The target was the DUF5680 domain-containing protein.

Target sequence: MTSDTLIKADTDVLASFLVEAKRKTYAANGESGEERRADGGRELTYESGQFLYRDRYYGFNPFVGQELVFKKGQCIWAMNYYGEVSPEVVDVKAVYAFLKAALREVDTRNPFRGPYNFTDEKYSYQNVCGGNVERFNGREVIKRGDFEIYKLSYQGGLVKI

Starting binder sequence: SAEQEAADRYTFSVVMEIFQELEEHGRATPATLARVLRFAERKLKGNPVLLEQARARYAELRRKQ

Here is the predicted structure of the unmutated complex.
């Protein structure tokens, strides 16, 4: 099996693993298994088969974080993100609750954040991503009507050792 | 058009709700009020009746600073 064949097989499996990990961490009460780090960060982990997923983030608003995937102890994939709720928002936690609901709808076509769009009676979520699991960048927003009240930029891809 | 007027009224209602929430929670600052007004001016520029009402509410909240 060639290196290109192994990389293609790993990217299909990696996308599926990312979706599973995100659903298990965000869909399972969001903070289940969350650990507070000595440096003030928070961390969520998920392990299945040969893969370990780790999401570590800092701050409440704004916030910054990084997701990593390890295969057999080697980091093979990463995503950085930076997010912010606008100052005119009184109830930041309500916006984050809606964000979590949107992120639960992740699927393998766009395994990085939430779906292309997701809406309830008050908020709408939109996610635009360029690239693929090997190298990508994107932006997600939440709006109340036409007001953009939350934005997050993200980027990442495969990590070569 | 009727569709545009309905969209404008929805935008206006959201603007007024946000102003009210800012006031109720002590968050009606020059910065937050200006952000809401800028959105109203951009989205309601074709509807001077509703925009004037949003501006009036903004001015009222600024006087309470």
């Amino acid at each position: 099996m060639t290196s290109d064949t192994l990389i293609k097989a790993d990217t299909d499996v990696l996308a599926s693993f990312l979706v599973e990990a995100k659903r298990k961490t965000y869909a399972a009460n969001g903070e289940s298994g969350e650990e507070r780090r000595a440096d003030g960060g928070r961390e969520l982990t998920y392990e299945s088969g040969q893969f370990l997923y780790r999401d570590r983030y800092y701050g409440f608003n704004p916030f910054v974080g990084q997701e990593l995937v390890f295969k057999k102890g080697q980091c093979i994939w990463a995503m950085n993100y930076y997010g912010e709720v606008s100052p005119e928002v009184v109830d930041v936690k309500a916006v984050y609750a809606f964000l979590k609901a949107a992120l639960r709808e992740v699927d393998t076509r766009n395994p990085f954040r939430g779906p292309y769009n997701f809406t309830d009676e008050k908020y709408s979520y939109q996610n635009v991503c360029g690239g693929n699991v090997e190298r990508f960048n994107g932006r997600e927003v939440i709006k109340r009507g036409d007001f953009e009240i939350y934005k997050l930029s993200y980027q990442g891809g495969l990590v070569k050792i | 058009s009727a569709e545009q007027e309905a969209a404008d009224r929805y935008t206006f209602s959201v603007v007024m709700e946000i102003f009210q929430e800012l006031e109720e929670h002590g968050r009606a600052t020059p910065a937050t009020l200006a952000r809401v007004l800028r959105f109203a001016e951009r989205k309601l520029k074709g509807n001077p009746v509703l925009l004037e009402q949003a501006r009036a509410r903004y001015a009222e909240l600024r006087r309470k600073q």

All structures and binding outcomes described here were predicted by computation, and none was measured in an experiment.

The first round made the replacement Glu41Arg in the binder's second helix, and computed binding was essentially unchanged. Neither the glutamate nor the arginine kept up any contact with the target, which probably explains why even a reversal of charge mattered so little. The starting design remained the running best.

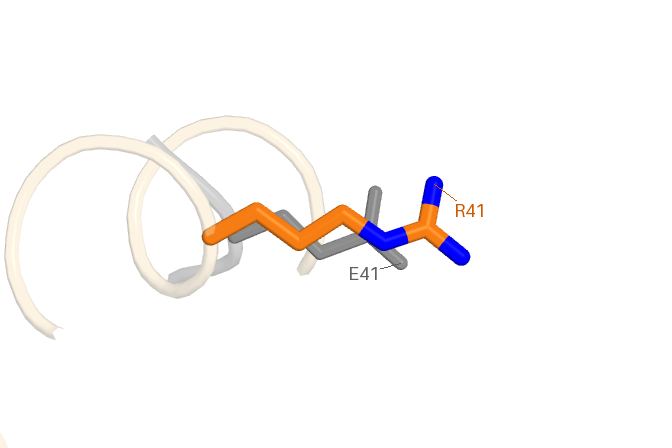
Glu41Arg, with the old side chain in gray and the new one in orange; target residues, blue in the close-ups, are too distant to appear here. In every panel, a dashed line is a polar contact in that particular model; the discussion ignores those that don't recur across predictions.

Round 2 tried Arg35Glu, also in the second helix, and gave a poorer predicted binder. The arginine had rested against the target's Pro87. The glutamate still did so and also reached the target's Glu88, but this brought negative charges close together. Repulsion between the carboxylates was the likely cost, and the replacement was dropped.

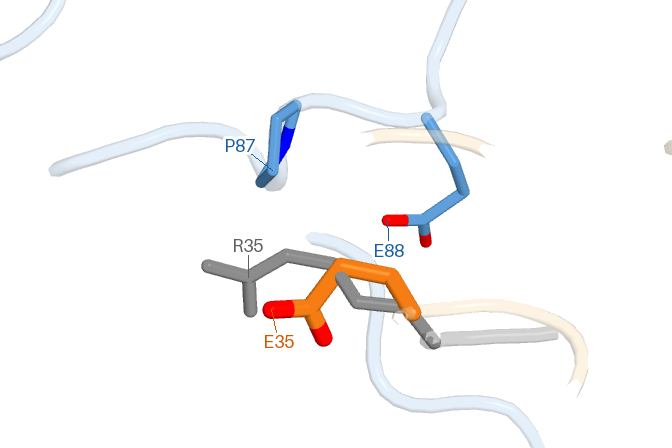
Arg35Glu beside the target's Pro87 and Glu88.

In round 3, Val14Asp + Val15Tyr + Ile18Tyr made the design far less likely to bind, by the model. In the binder's first helix, Val14 had leaned on the target's Arg144 and Ile18 on its Arg144 and Phe147, while Val15 had no lasting contact. The variant could not be placed reliably on the target, so its contacts were unknown. A charge and a bulky ring may have spoiled a closely fitted nonpolar patch, but no single replacement could be blamed, and none was kept.

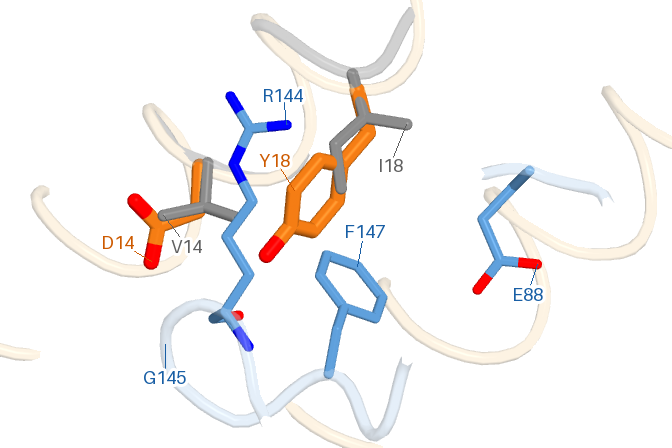
Ile18Tyr and Val14Asp, overlaid on the earlier design's pose, with the target's Glu88, Arg144, Gly145 and Phe147.

Round 4 tested Arg35Trp alone, and computed binding went down sharply. Where the arginine had lain against the target's Pro87, the tryptophan variant yielded no trustworthy bound arrangement. Arginine is long but can bend around its neighbours, so the broad, rigid indole ring was plausibly harder to accommodate beside this target loop. The running best stayed as it was.

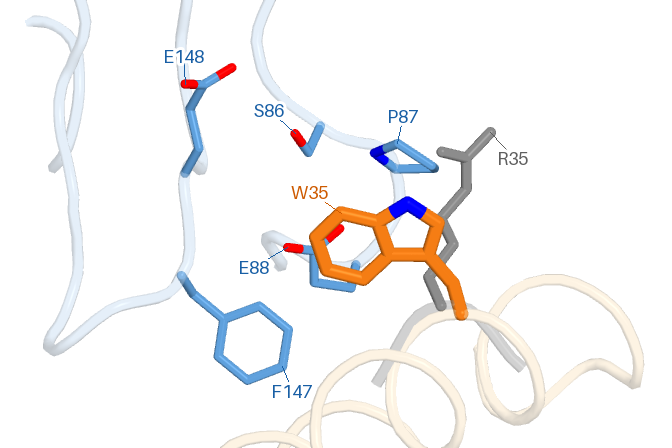
Arg35Trp among the target's Ser86, Pro87, Glu88, Phe147 and Glu148.

Val15Phe + Arg27Lys + Phe39Tyr, in round 5, was predicted to weaken binding. The binder's loop residue Arg27 had hydrogen-bonded to the backbone of the target's Pro87, and the binder's Phe39 had sat against the target's Phe147; position 15 had no regular partner. The variant's position on the target was uncertain. Lysine's different hydrogen-bonding geometry, tyrosine's hydroxyl or the extra bulk at 15 could each have contributed, and the set was discarded.

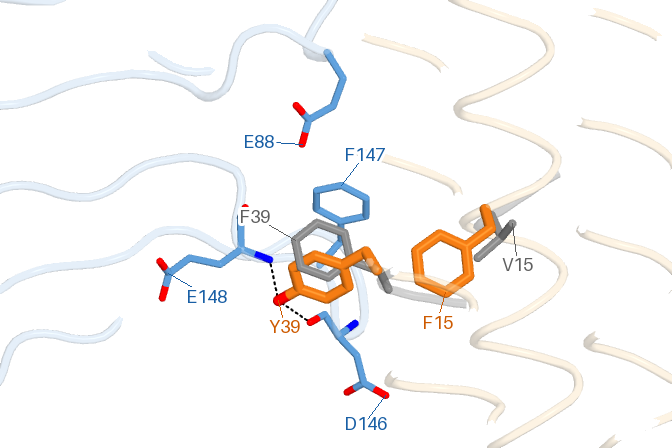
Phe39Tyr and Val15Phe, with the target's Glu88, Asp146, Phe147 and Glu148.

Round 6 combined Ile18Asp + Arg27Ile + Val36Asn and produced a far poorer predicted binder, which was set aside. The binder's Ile18 and Val36 had both pressed against the target's Glu88 and Phe147. No dependable complex emerged, but chemistry suggested a reason: polar side chains cover an aromatic ring poorly, and an aspartate could repel Glu88. Isoleucine at binder position 27 also had no side-chain donor to offer the backbone of the target's Pro87.

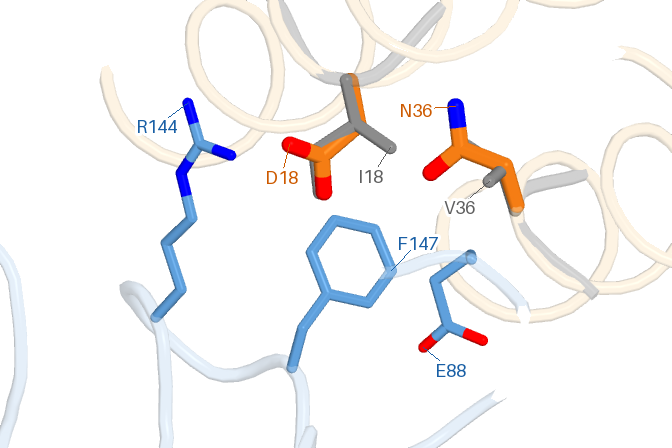
Ile18Asp and Val36Asn, superimposed on the earlier design's pose, near the target's Glu88, Arg144 and Phe147.

With Asn47His in round 7, the design was about as likely to bind as before, by the model. This position lay in a binder loop, and neither side chain engaged the target in a sustained way. The asparagine was retained.

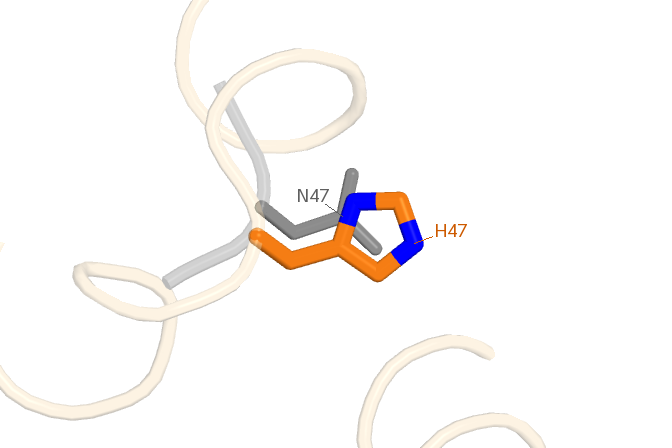
Asn47His, with no target residue near enough to show.

Round 8 introduced Ile18Gln + Glu21Ile + Lys43Asn, which was expected to reduce affinity greatly. The binder's Glu21 had formed a salt bridge with the target's Arg144, and its Lys43 another with the target's Asp146. Neutral replacements could not preserve these pairings, and glutamine put a polar group where the binder's Ile18 had met the target's Phe147. Any of these losses might have mattered, though the model found no convincing placement to examine. The starting design was still the running best.

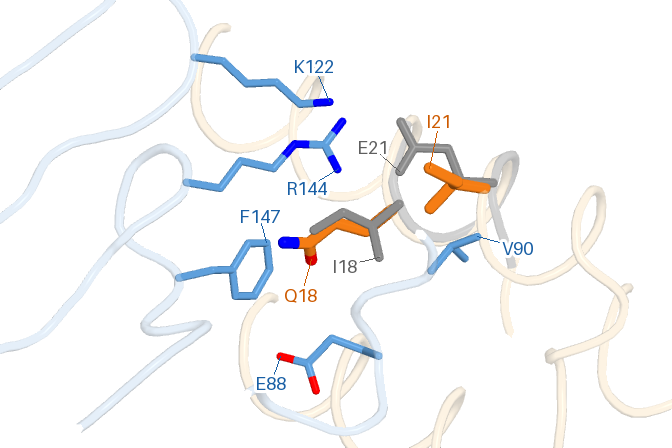
Ile18Gln and Glu21Ile, laid over the earlier design's pose, with the target's Glu88, Val90, Lys122, Arg144 and Phe147.

Round 9 tested Arg35Asn alone, and computed binding went up. The arginine had touched the target's Pro87, whereas the asparagine settled against the target's Glu88 and hydrogen-bonded to it. Elsewhere, the binder's Ile18 lost its contact with Glu88. A compact, neutral amide can donate a hydrogen bond without glutamate's negative charge or tryptophan's bulk, which would fit the outcomes of rounds 2 and 4 as well. This design became the running best.

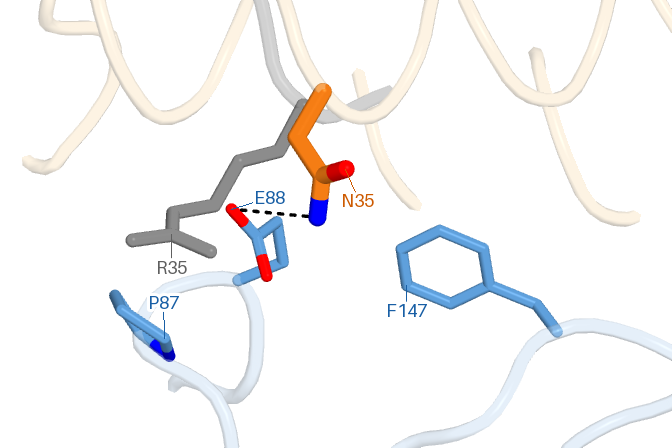
Arg35Asn next to the target's Pro87, Glu88 and Phe147.

In round 10, Glu23Asp + Glu41Arg + Gln53Glu left predicted affinity about level. The replacements fell one in each binder helix, all at positions without a stable target contact before or after. None was carried forward.

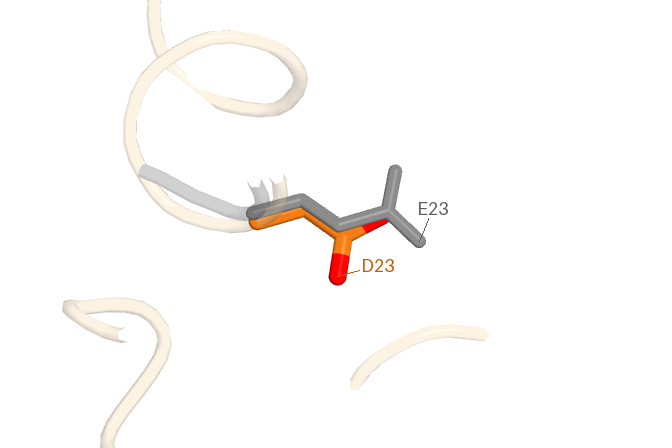
Glu23Asp, with no target residue within drawing distance.

Lys43Glu, in round 11, was predicted to weaken binding. The lysine, near the end of the binder's second helix, had lain alongside the target's Asp146 and formed a salt bridge with it. The glutamate gave up that interaction and set its own negative charge near the aspartate. Because it came alone, this replacement was good evidence that the model preferred a positive charge here, and the lysine stayed.

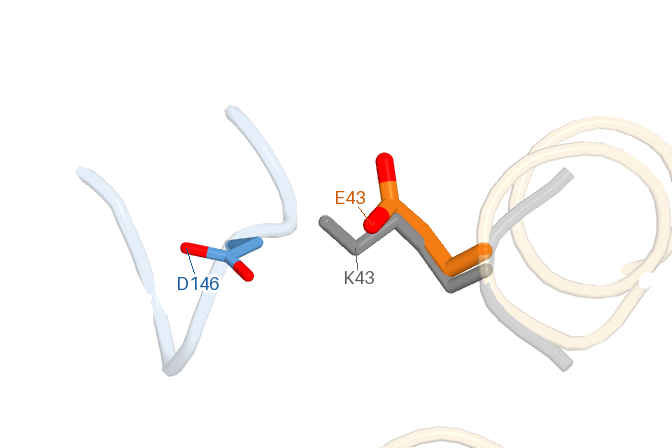
Lys43Glu and the target's Asp146.

Round 12 tried Phe39Leu, and the result was a much poorer predicted binder. In the running best, the phenylalanine had spanned the target's Asp146 and Phe147, but leucine reached only Phe147. The effects spread: the binder's Val14 and Val15 gained contact with the target's Phe147, and its Ile18 regained the target's Glu88. Meanwhile the binder's Asn35 lost its hold on Glu88, hydrogen bond included, and its Lys43 lost the salt bridge to Asp146. The aromatic ring appeared to seat the binder so that these polar pairs lined up, and it was retained.

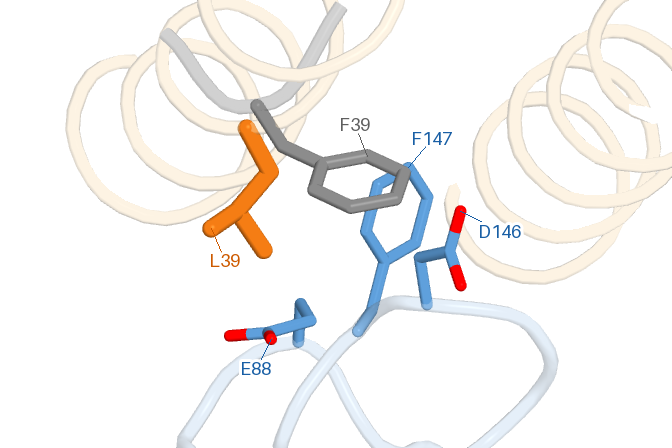
Phe39Leu with the target's Glu88, Asp146 and Phe147.

In round 13, Phe12Leu + Asn35Arg + Val36Ile sent computed binding down steeply. Arginine at binder position 35 exchanged the asparagine's hydrogen bond for a salt bridge with the target's Glu88. Isoleucine at 36 touched the target's Phe147 as well as Glu88, where the valine in this running best had touched only Glu88. Position 12 stayed out of the interface. The new contacts looked favorable and did not explain the fall, although losing the asparagine was a reasonable suspect after round 9. The set was not adopted.

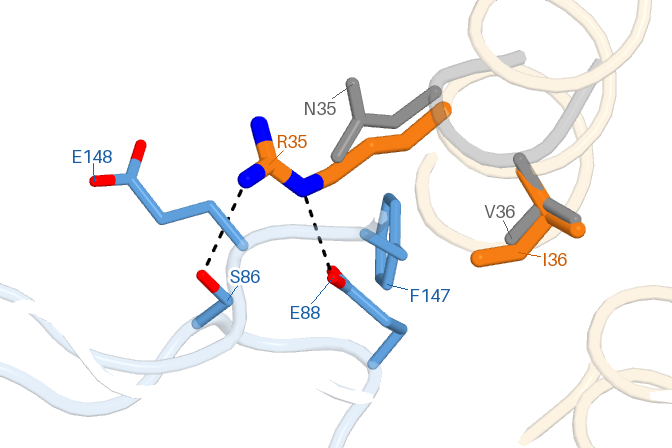
Asn35Arg and Val36Ile near the target's Ser86, Glu88, Phe147 and Glu148.

Round 14 introduced Phe19Trp + Leu37Met + Val49Ala, which was expected to enhance affinity. These binder positions, one per helix, had no persistent target contact in either design, so direct contacts could not account for the gain. The replacements may have adjusted how the helices fitted together, but their separate effects were unknown. All three entered the running best alongside Asn35.

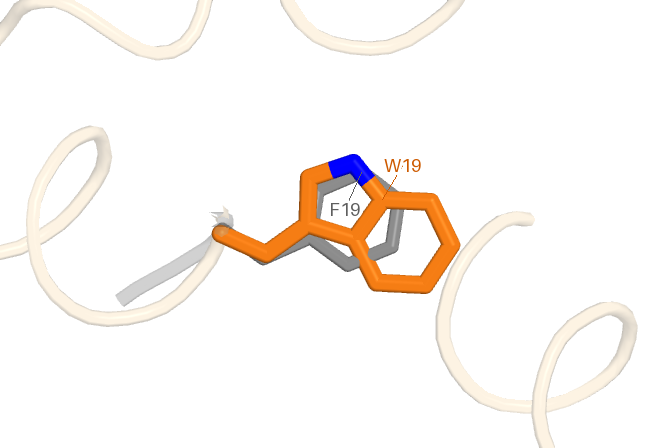
Phe19Trp, with no target residue close enough to include.

Round 15 returned to Glu41Arg on this new background, and computed binding again held steady. As in the first round, neither side chain had a consistent partner on the target. The binder kept its glutamate.

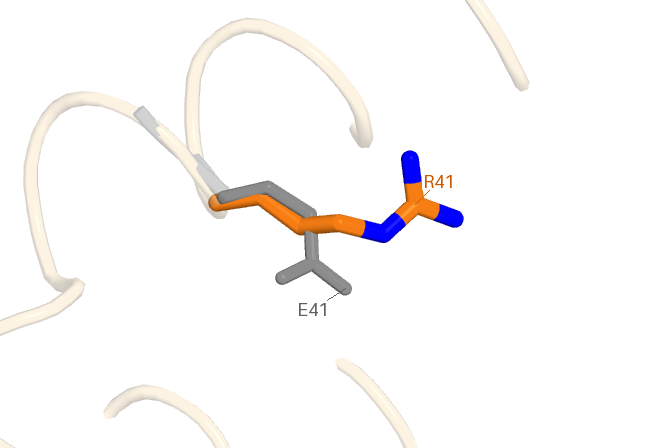
Glu41Arg, too far from the target for any of its residues to be drawn.

Tyr10Asp + Ser13Arg + Glu23Asp, all in the binder's first helix, made the round 16 design more likely to bind, by the model. The tyrosine had rested on the target's Gly145, which the aspartate only grazed, and positions 13 and 23 stayed clear of the interface. The contacts therefore offered no clear explanation. The new Asp10 and Arg13, about a helical turn apart, might have stabilized the helix by attracting each other, but this was untested. The three replacements were carried forward together as the running best.

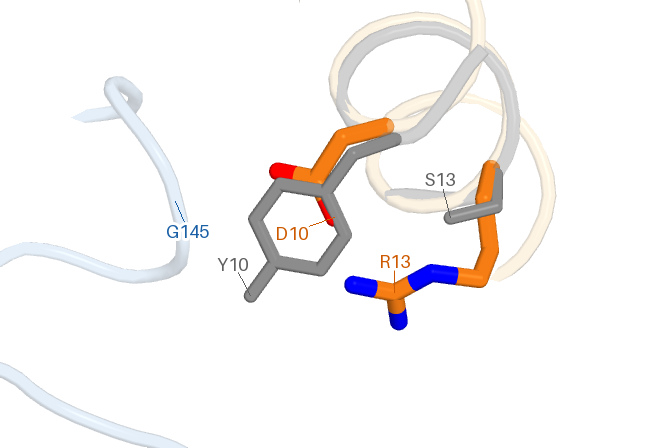
Tyr10Asp and Ser13Arg, with the target's Gly145.

Round 17 made Asp10Asn + Asn35Gln + Lys43Ser and was predicted to weaken binding greatly. Glutamine at binder position 35 still touched the target's Glu88 but no longer hydrogen-bonded to it, suggesting that the amide's reach mattered. Serine at 43 lost the target's Asp146 entirely, and asparagine at 10 lost the faint contact with the target's Gly145. The binder's Thr32 also came away from Glu88, and its Val36 from the target's Phe147. Losing polar anchors at separate points along the second helix was the likeliest cause, and the running best was unchanged.

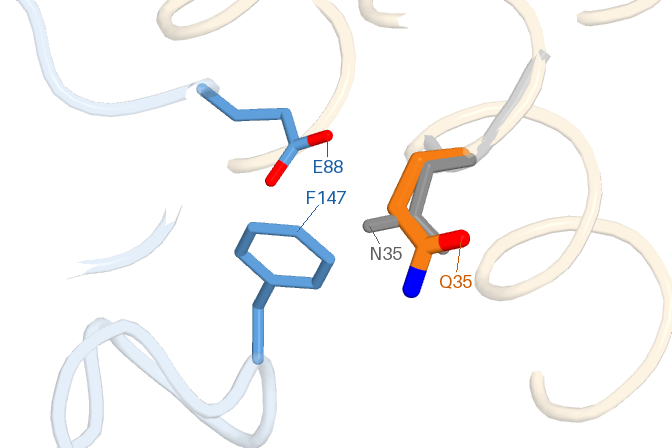
Asn35Gln beside the target's Glu88 and Phe147.

In round 18, Val14Ile + Thr32Ser + Asn35Arg left the design much less likely to bind, by the model. Isoleucine at binder position 14 maintained the contact with the target's Arg144. The binder's Thr32 had nestled against the target's Pro87 and Glu88, but serine, lacking its methyl group, merely brushed Glu88. Arginine at 35 again replaced the hydrogen bond to Glu88 with a salt bridge. Together with round 13, this hinted that an opposite charge was no substitute for the asparagine's fit, though neither round isolated it. The variant was dropped.

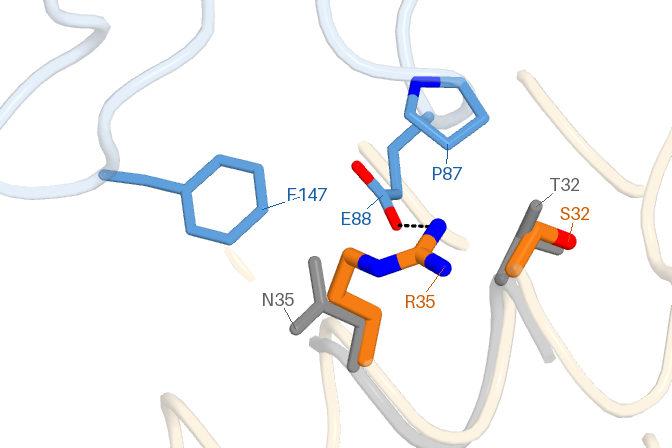
Asn35Arg and Thr32Ser with the target's Pro87, Glu88 and Phe147.

Round 19 tried Ile18Val + Leu22Met + His25Asn in the binder's first helix, and computed binding went down. Each position kept its target partners: Arg144 and Phe147 for 18, Glu88 for 22, and Val90 for 25. The binder's Arg27 even gained a contact with Val90. The contacts did not reveal the cause, although the smaller valine and asparagine may have filled their spaces less snugly. These replacements were not kept.

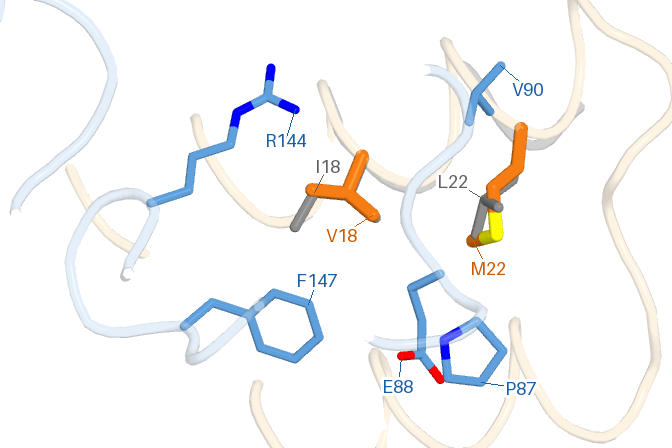
Ile18Val and Leu22Met among the target's Pro87, Glu88, Val90, Arg144 and Phe147.

The best design overall was the one from round 16, a far better predicted binder than the start, with a confidently modelled interface. It carried Tyr10Asp + Ser13Arg + Phe19Trp + Glu23Asp + Arg35Asn + Leu37Met + Val49Ala.

Final binder sequence: SAEQEAADRDTFRVVMEIWQELDEHGRATPATLANVMRFAERKLKGNPALLEQARARYAELRRKQ

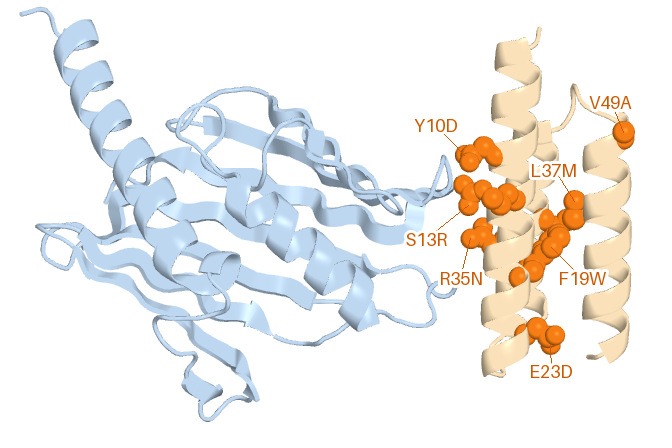
The whole final complex, with the target in pale blue, the binder in pale orange and the side chains that differ from the start as orange spheres.

Against this target, the predictions favored a nonpolar patch bordered by well-placed polar partners. The binder's Ile18, Val36 and Phe39 covered the target's Phe147, while its Val14 and Ile18 supported the target's Arg144. Single replacements gave the clearest lessons: an aromatic ring at binder position 39, a short, neutral asparagine at 35 to hydrogen-bond with the target's Glu88, and a positive lysine at 43 opposite the target's Asp146. The remaining preferences were less directly tested. The acidic binder residues Glu17 and Glu21 paired with the target's Arg144, and the binder's Leu22, His25 and Thr32 fitted against the target loop running from Pro87 to Val90.

The predictions disfavored a negative charge at binder position 35 or 43, tryptophan at 35 and leucine at 39. Combinations that lengthened Asn35 or replaced Ile18 also fared worse every time. Binder positions 41 and 47 tolerated the replacements tried, while the combinations of rounds 14 and 16 improved predicted binding without adding a target contact. The model thus favored keeping the closely fitted interface intact while exploring the helices around it.